# Side-chain swaps in a minibinder against a Promicromonospora polyketide cyclase/dehydrase/lipid transport protein

Target sequence: MTAVRFHLDSTLAPSAAMRVLTDFSPARAEAWPTIDADHLTVHAQGDSWAEVTEGTAAAWERARYEWDDERGRVDITTLDSKVFGPGGGWVFQVSPDGDGSRIDVELTRRPQTFQRKLLAALLPLVGPASLSKSFAGPLQAR

Starting binder: DEPEDPEKLFAKTMVFVEKAEKGDADEKKFKEILKEAEELVEKYGDEGESKEETKNYIVNEFKEAYEEYKEENQ

Structure prediction before any mutation:
Amino acid sequence: MTAVRFHLDSTLAPSAAMRVLTDFSPARAEAWPTIDADHLTVHAQGDSWAEVTEGTAAAWERARYEWDDERGRVDITTLDSKVFGPGGGWVFQVSPDGDGSRIDVELTRRPQTFQRKLLAALLPLVGPASLSKSFAGPLQAR
Amino acid sequence: DEPEDPEKLFAKTMVFVEKAEKGDADEKKFKEILKEAEELVEKYGDEGESKEETKNYIVNEFKEAYEEYKEENQ
């Protein structure tokens, strides 16, 4: 099991940050640099959950999102991943911070093959900087 | 030459893994990747506890994964 943790200091108010995280309209592919328009599929969704496949041809993930606007929390279960396989997921915890938000991010991967274990082992080295950079735009981080 | 960076190492590891999936895993290349990962943690990691934790984690995971590979693949 591999876990990566970092945070973002966002100018978005908590409710706005939650909206950015849970907006699965086509605009999501425009906002998130890691998502191509032809690799965003919403399989199903409800008021506080969604199942989607999103990313790029090289690095897509099928995931189940579950969120709680009152708590400012988004839980994402990885159902499949091209690079890492099924298992693990993401947690975003959005907390008020002045006029904006602190967004705590945790990524977990549970690779089952040698190949995926090697790639996952590098995530603590690569992940915080790369993921922070990718998320800074859509989440308006300082 | 450009400095080695963590994203380039990740891409290099993906190439190695692709070859390993075809049964073409080179132990010398594996050790090279591990050494480069250790060097990049020293170069780009935060000083102190976090850097050592990251380095130890990577080393341990690489060694465990490669032992599993050897057991599963002659």

All structures and outcomes here are computed predictions, untested by experiment.

## Mutant 1

The binder swap p.Phe62Tyr is strongly disfavored by the calculation. In the starting design, our first incumbent, Phe62 on helix 3 rests against target Leu118, Ala121 and Leu122. The mutant cannot be placed reliably, perhaps because its added hydroxyl lacks a partner among these nonpolar side chains.

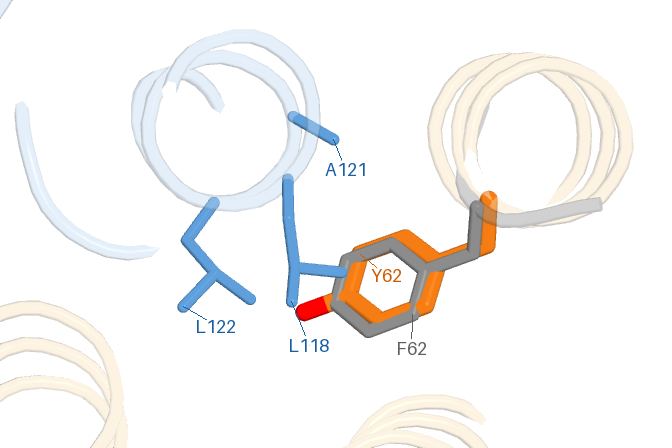
p.Phe62Tyr, with the old side chain in gray, the new one in orange, and target Leu118, Ala121 and Leu122 in blue. These views use one predicted model apiece and draw its polar contacts as dashes; some don't hold up in repeat predictions, and the text doesn't count them.

## Mutant 2

With p.Phe10Leu, the design ranks worse. On helix 1, Phe10 spans target Phe84, Leu119, Leu122 and Val126, whereas leucine only grazes the leucines and valine. Binder Met14 also loses target Leu119. This patch apparently needs a ring's reach as well as hydrophobicity.

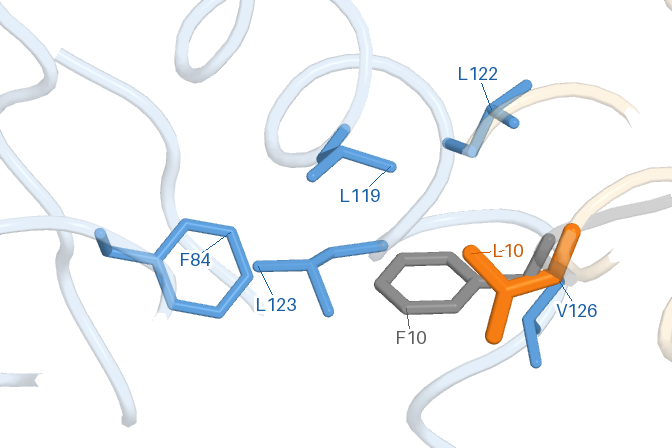
p.Phe10Leu beside target Phe84, Leu119, Leu122, Leu123 and Val126.

## Mutant 3

The swap p.Leu9Gly is computed to be highly unfavorable. Leu9 lies against target Leu122, and without it no dependable binding mode emerges. Glycine removes that nonpolar surface and may also loosen helix 1.

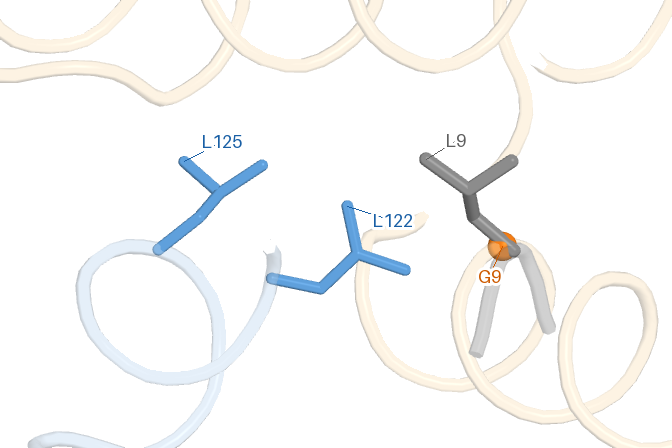
p.Leu9Gly near target Leu122 and Leu125.

## Mutant 4

The calculation favors p.Ala65Val, which becomes the incumbent. On helix 3, valine keeps alanine's contacts with target Phe114 and Leu118 and adds Lys117, plausibly filling spare room. Helix 1 trades some contacts for new ones with target Val83, Arg116 and Leu123.

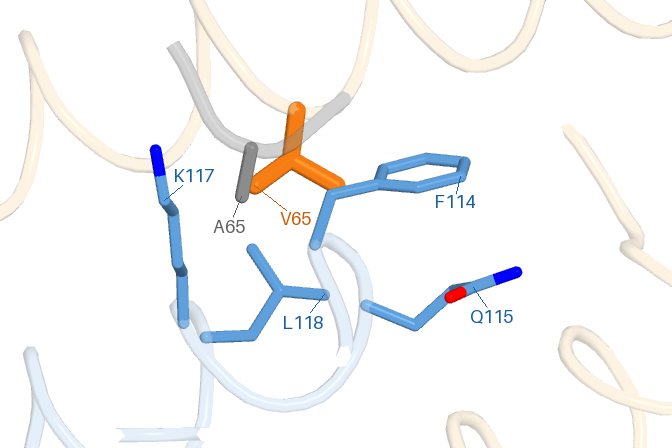
p.Ala65Val among target Phe114, Gln115, Lys117 and Leu118.

## Mutant 5

Together, p.Thr13Leu + p.Met14Leu + p.Ala20Gln + p.Glu72Ile rank far worse than the incumbent. Leu13 and Ile72 keep their predecessors' partners, and Gln20 meets target Gln115 more fully, but position 14 loses target Val83. Binder Phe16 and Phe62 also lose target Leu118 and Leu122, respectively. No individual swap can be blamed.

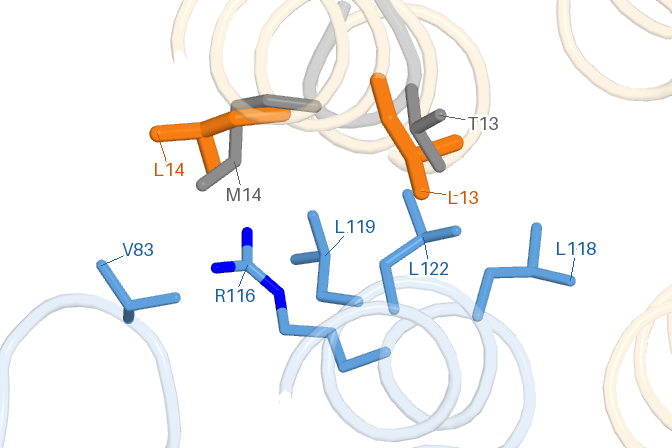
p.Thr13Leu + p.Met14Leu with target Val83, Arg116, Leu118, Leu119 and Leu122.

## Mutant 6

The charge reversal p.Glu68Lys is expected to enhance affinity and is carried forward. Both side chains lean on target Phe114 from helix 3; the starting design's salt bridge from Glu68 to target Lys117 is already absent in the incumbent. Lysine's longer hydrocarbon stem may suit the ring. Farther away, binder Pro6 gains target Leu125 and Ala129, and binder Phe10 regains target Phe84.

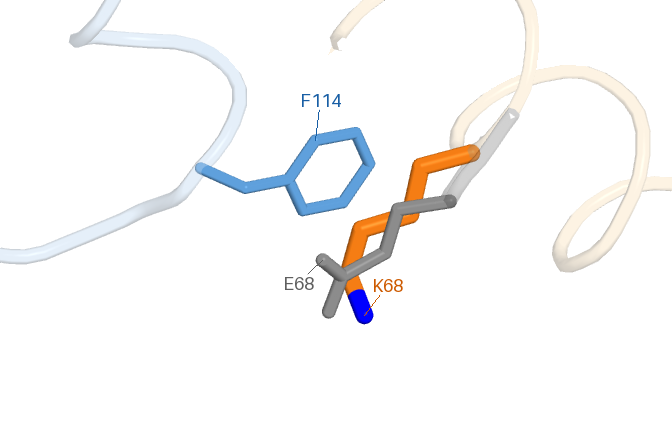
p.Glu68Lys next to target Phe114.

## Mutant 7

For p.Lys19Ser, the result is computed to be unfavorable. Neither residue makes lasting contact with the target, yet binder Pro6 loses target Leu125 and Ala129. Serine's weaker helix preference could act indirectly on helix 1.

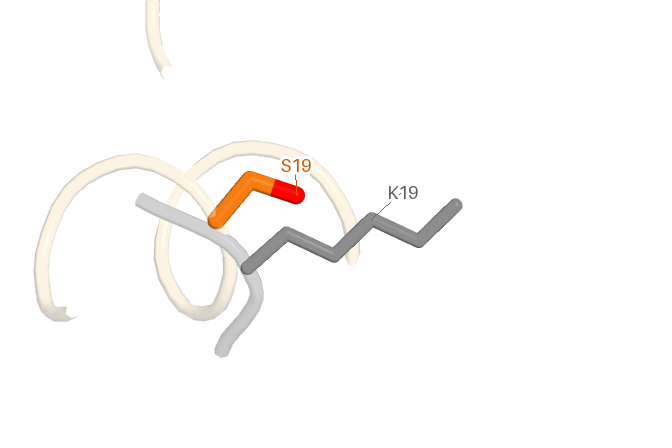
p.Lys19Ser, with no target residue near enough to draw.

## Mutant 8

Introducing p.Phe30Asp is expected to reduce affinity sharply. Phe30 on helix 2 touches target Leu118, while the mutant has no trustworthy placement. A short, charged side chain probably suits neither that leucine nor the packing between the binder's helices.

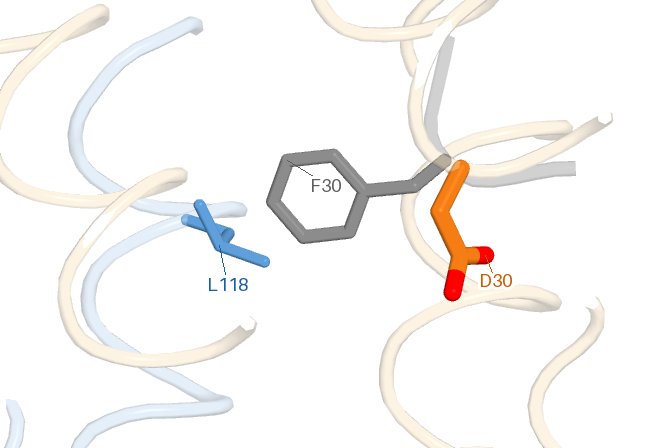
p.Phe30Asp near target Leu118.

## Mutant 9

The calculation strongly disfavors p.Val65Leu. Leucine still meets target Phe114 and Leu118, but binder Pro6 loses target Ala129 and binder Phe10 loses target Phe84. Since valine also outranks alanine, the site seems to want intermediate bulk, with leucine perhaps nudging the binder out of position.

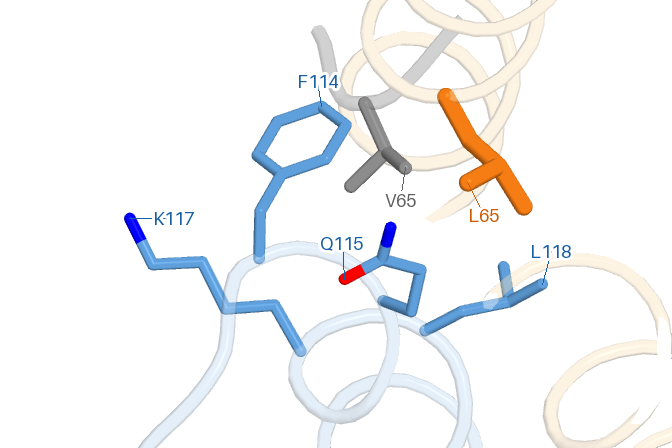
p.Val65Leu among target Phe114, Gln115, Lys117 and Leu118.

## Mutant 10

The combination p.Ala20Val + p.Phe30Ile + p.Leu40Val + p.Val41Phe is computed to be very unfavorable. Val20 settles against target Gln115, and Phe41 retains target Leu125. However, Ile30 no longer holds target Leu118, Val40 only skims Leu125, and binder Glu21 loses its hydrogen bond to target Thr113. Reshaping helix 2 may be costly, although the effects cannot be separated.

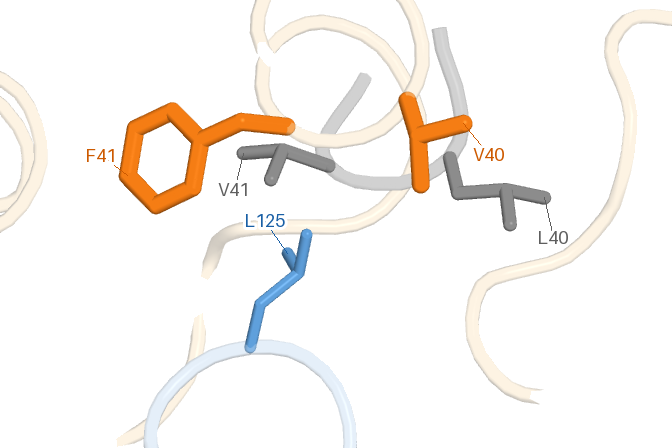
p.Val41Phe + p.Leu40Val around target Leu125.

## Mutant 11

With p.Pro6Met + p.Glu7Asp + p.Lys35Ser + p.Thr54Leu, the design ranks better and replaces the incumbent. Met6 keeps target Leu125 and Val126 but gives up Ala129, which binder Glu2 and Pro3 now reach; Pro3 also meets target Lys133. Asp7 hydrogen-bonds to target Ser130, which glutamate merely touched. Leu54 on helix 3 nestles against target Leu125, where threonine only brushed Pro124. Position 35 remains off the interface.

The added polar bond and nonpolar packing may outweigh losses such as binder Phe30's contact with target Leu118, but the credit belongs to the whole set.

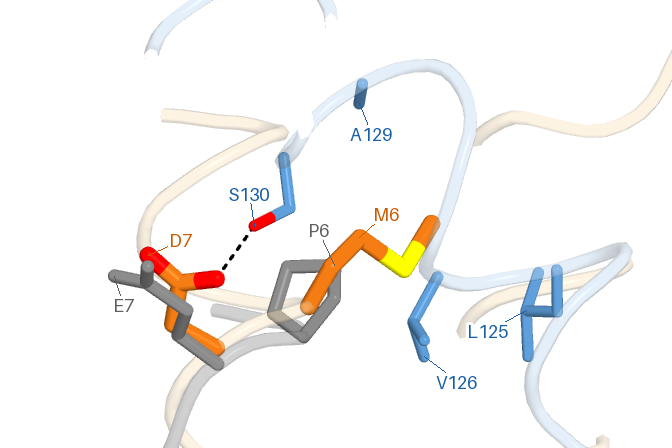
p.Pro6Met + p.Glu7Asp facing target Leu125, Val126, Ala129 and Ser130.

## Mutant 12

The swap p.Lys68Arg ranks far worse. Lysine rests on target Phe114, whereas the arginine mutant yields no reliable complex. Positive charge alone therefore cannot explain lysine's advantage over glutamate; arginine's broad tip may fit poorly here.

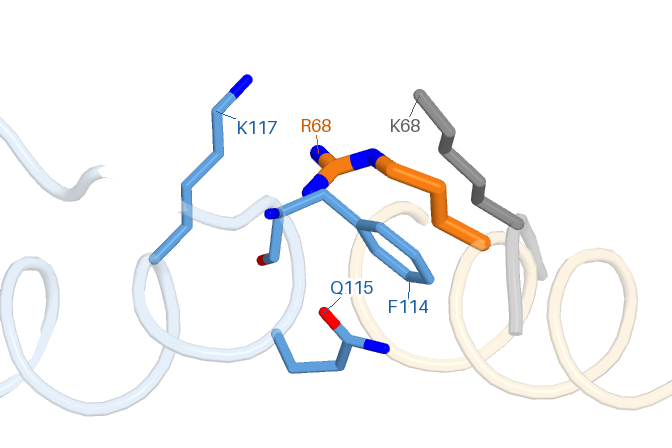
p.Lys68Arg laid onto the incumbent's pose, near target Phe114, Gln115 and Lys117.

## Mutant 13

A reduction in affinity is expected from p.Glu72Gly. Glutamate lies against target Phe114, and glycine gives up that contact while possibly fraying the end of helix 3. Gains elsewhere, with target Leu118 and Pro124, do not compensate.

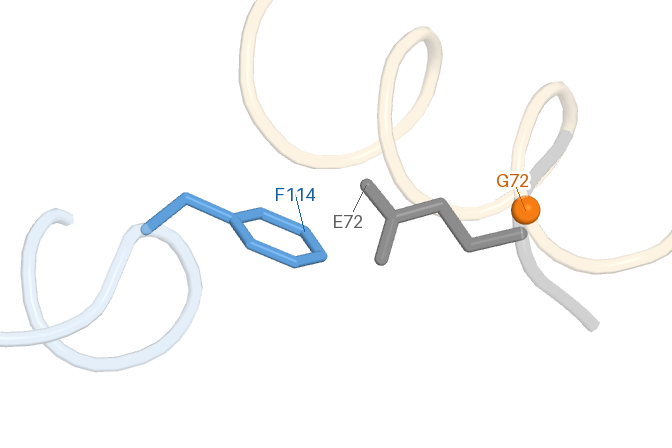
p.Glu72Gly beside target Phe114.

## Mutant 14

The set p.Pro3Gly + p.Met6Thr + p.Phe10Tyr + p.Phe62Leu is disfavored by the calculation. Thr6 and Tyr10 preserve their predecessors' partners. Gly3 loses target Lys133 and scarcely reaches Ala129, while Leu62 keeps target Leu118 but loses Leu122. Thinner packing is a plausible cause, though this mutant isolates no swap.

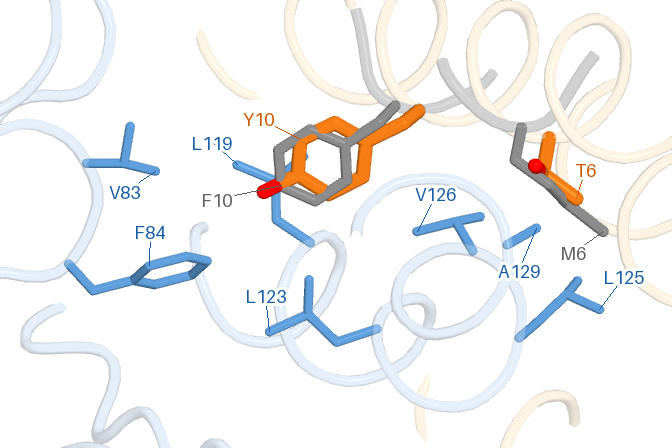
p.Phe10Tyr + p.Met6Thr with target residues including Leu119, Leu123, Leu125 and Val126.

## Mutant 15

On its own, p.Phe62Leu ranks far worse than the incumbent. Position 62 again loses target Leu122, as does binder Ile58, and binder Leu54 loses target Leu125. The accompanying swaps in mutant 14 may thus have softened its cost. With tyrosine also disfavored, this site appears to need a large, wholly nonpolar ring.

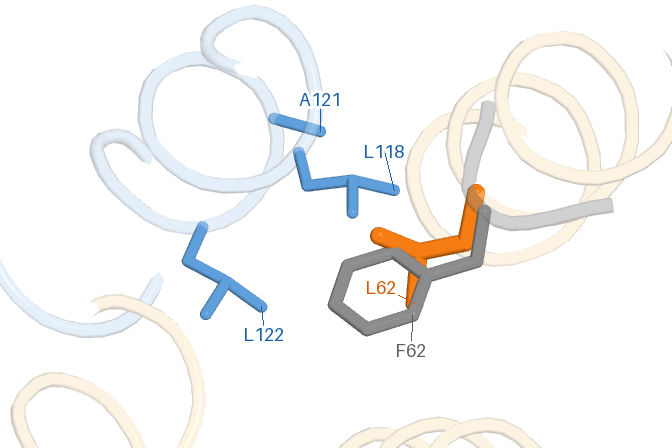
p.Phe62Leu against target Leu118, Ala121 and Leu122.

## Mutant 16

The swap p.Thr13Val is expected to reduce affinity substantially. These similarly shaped side chains both touch target Leu118, Leu119 and Leu122 from helix 1. Binder Glu2 loses target Ala129 and binder Leu40 loses target Leu125, but the contacts do not explain so large a penalty. Nonpolar neighbors do not guarantee that removing a hydroxyl helps.

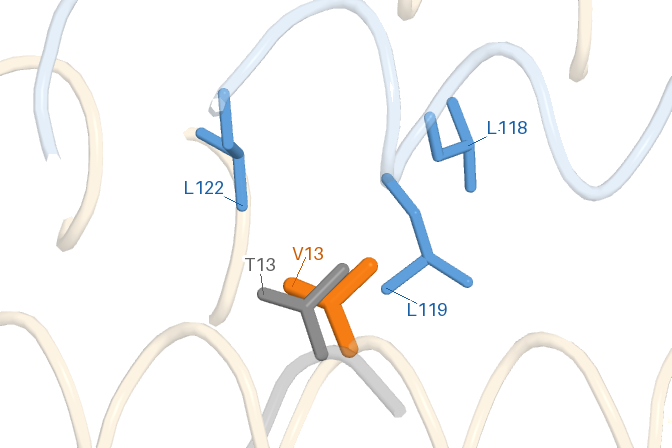
p.Thr13Val among target Leu118, Leu119 and Leu122.

## Mutant 17

With p.Met14Tyr, the ranking is essentially unchanged, and the incumbent stays. Methionine touches target Val83 and Leu119, while tyrosine keeps only Leu119. This suggests that the Val83 contact is dispensable.

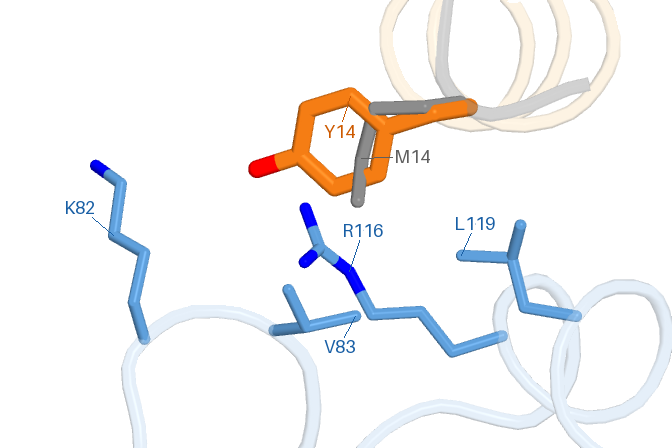
p.Met14Tyr near target Lys82, Val83, Arg116 and Leu119.

## The resulting design

The best design is mutant 11, carrying p.Pro6Met + p.Glu7Asp + p.Lys35Ser + p.Thr54Leu + p.Ala65Val + p.Glu68Lys. It ranks far better than the start, and its interface is predicted with confidence.

Final binder: DEPEDMDKLFAKTMVFVEKAEKGDADEKKFKEILSEAEELVEKYGDEGESKEELKNYIVNEFKEVYEKYKEENQ

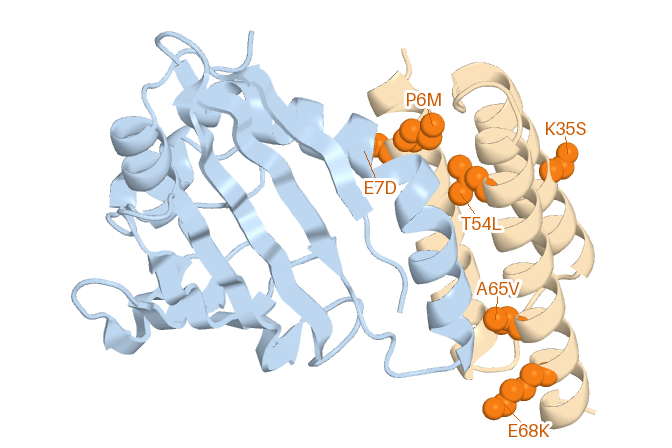
The final complex, with the target pale blue, the binder pale orange, and side chains that differ from the start as orange spheres.

## What this target wants

The predictions favor closely fitted nonpolar packing along the target's helical surface from Phe114 to Val126. Binder Leu9, Phe10, Thr13 and Phe62 cover its central leucines. Keep leucine at 9, phenylalanine at 10 and 62, and threonine at 13. Phe30 also appears worth keeping, despite losing direct contact.

Around target Phe114, the calculation prefers valine at binder position 65, lysine at 68 and glutamate over glycine at 72, alongside the untested Tyr69. Target Leu125 is enclosed by binder Met6, Leu40, Val41, Leu54 and Ile58, whose individual contributions remain unresolved. Polar links complete the modelled interface: binder Asp7 pairs with target Ser130, binder Glu21 with target Thr113 and Arg116, and binder Tyr57 with target Thr2. Binder position 14 tolerates methionine or tyrosine.

The predictions argue against glycine at binder position 9, smaller side chains at 10 or 62, a hydroxyl at 62, aspartate at 30, and extra bulk at 65. Seemingly safe choices, including valine at 13, arginine at 68 and serine at the noncontacting position 19, are also expected to reduce affinity.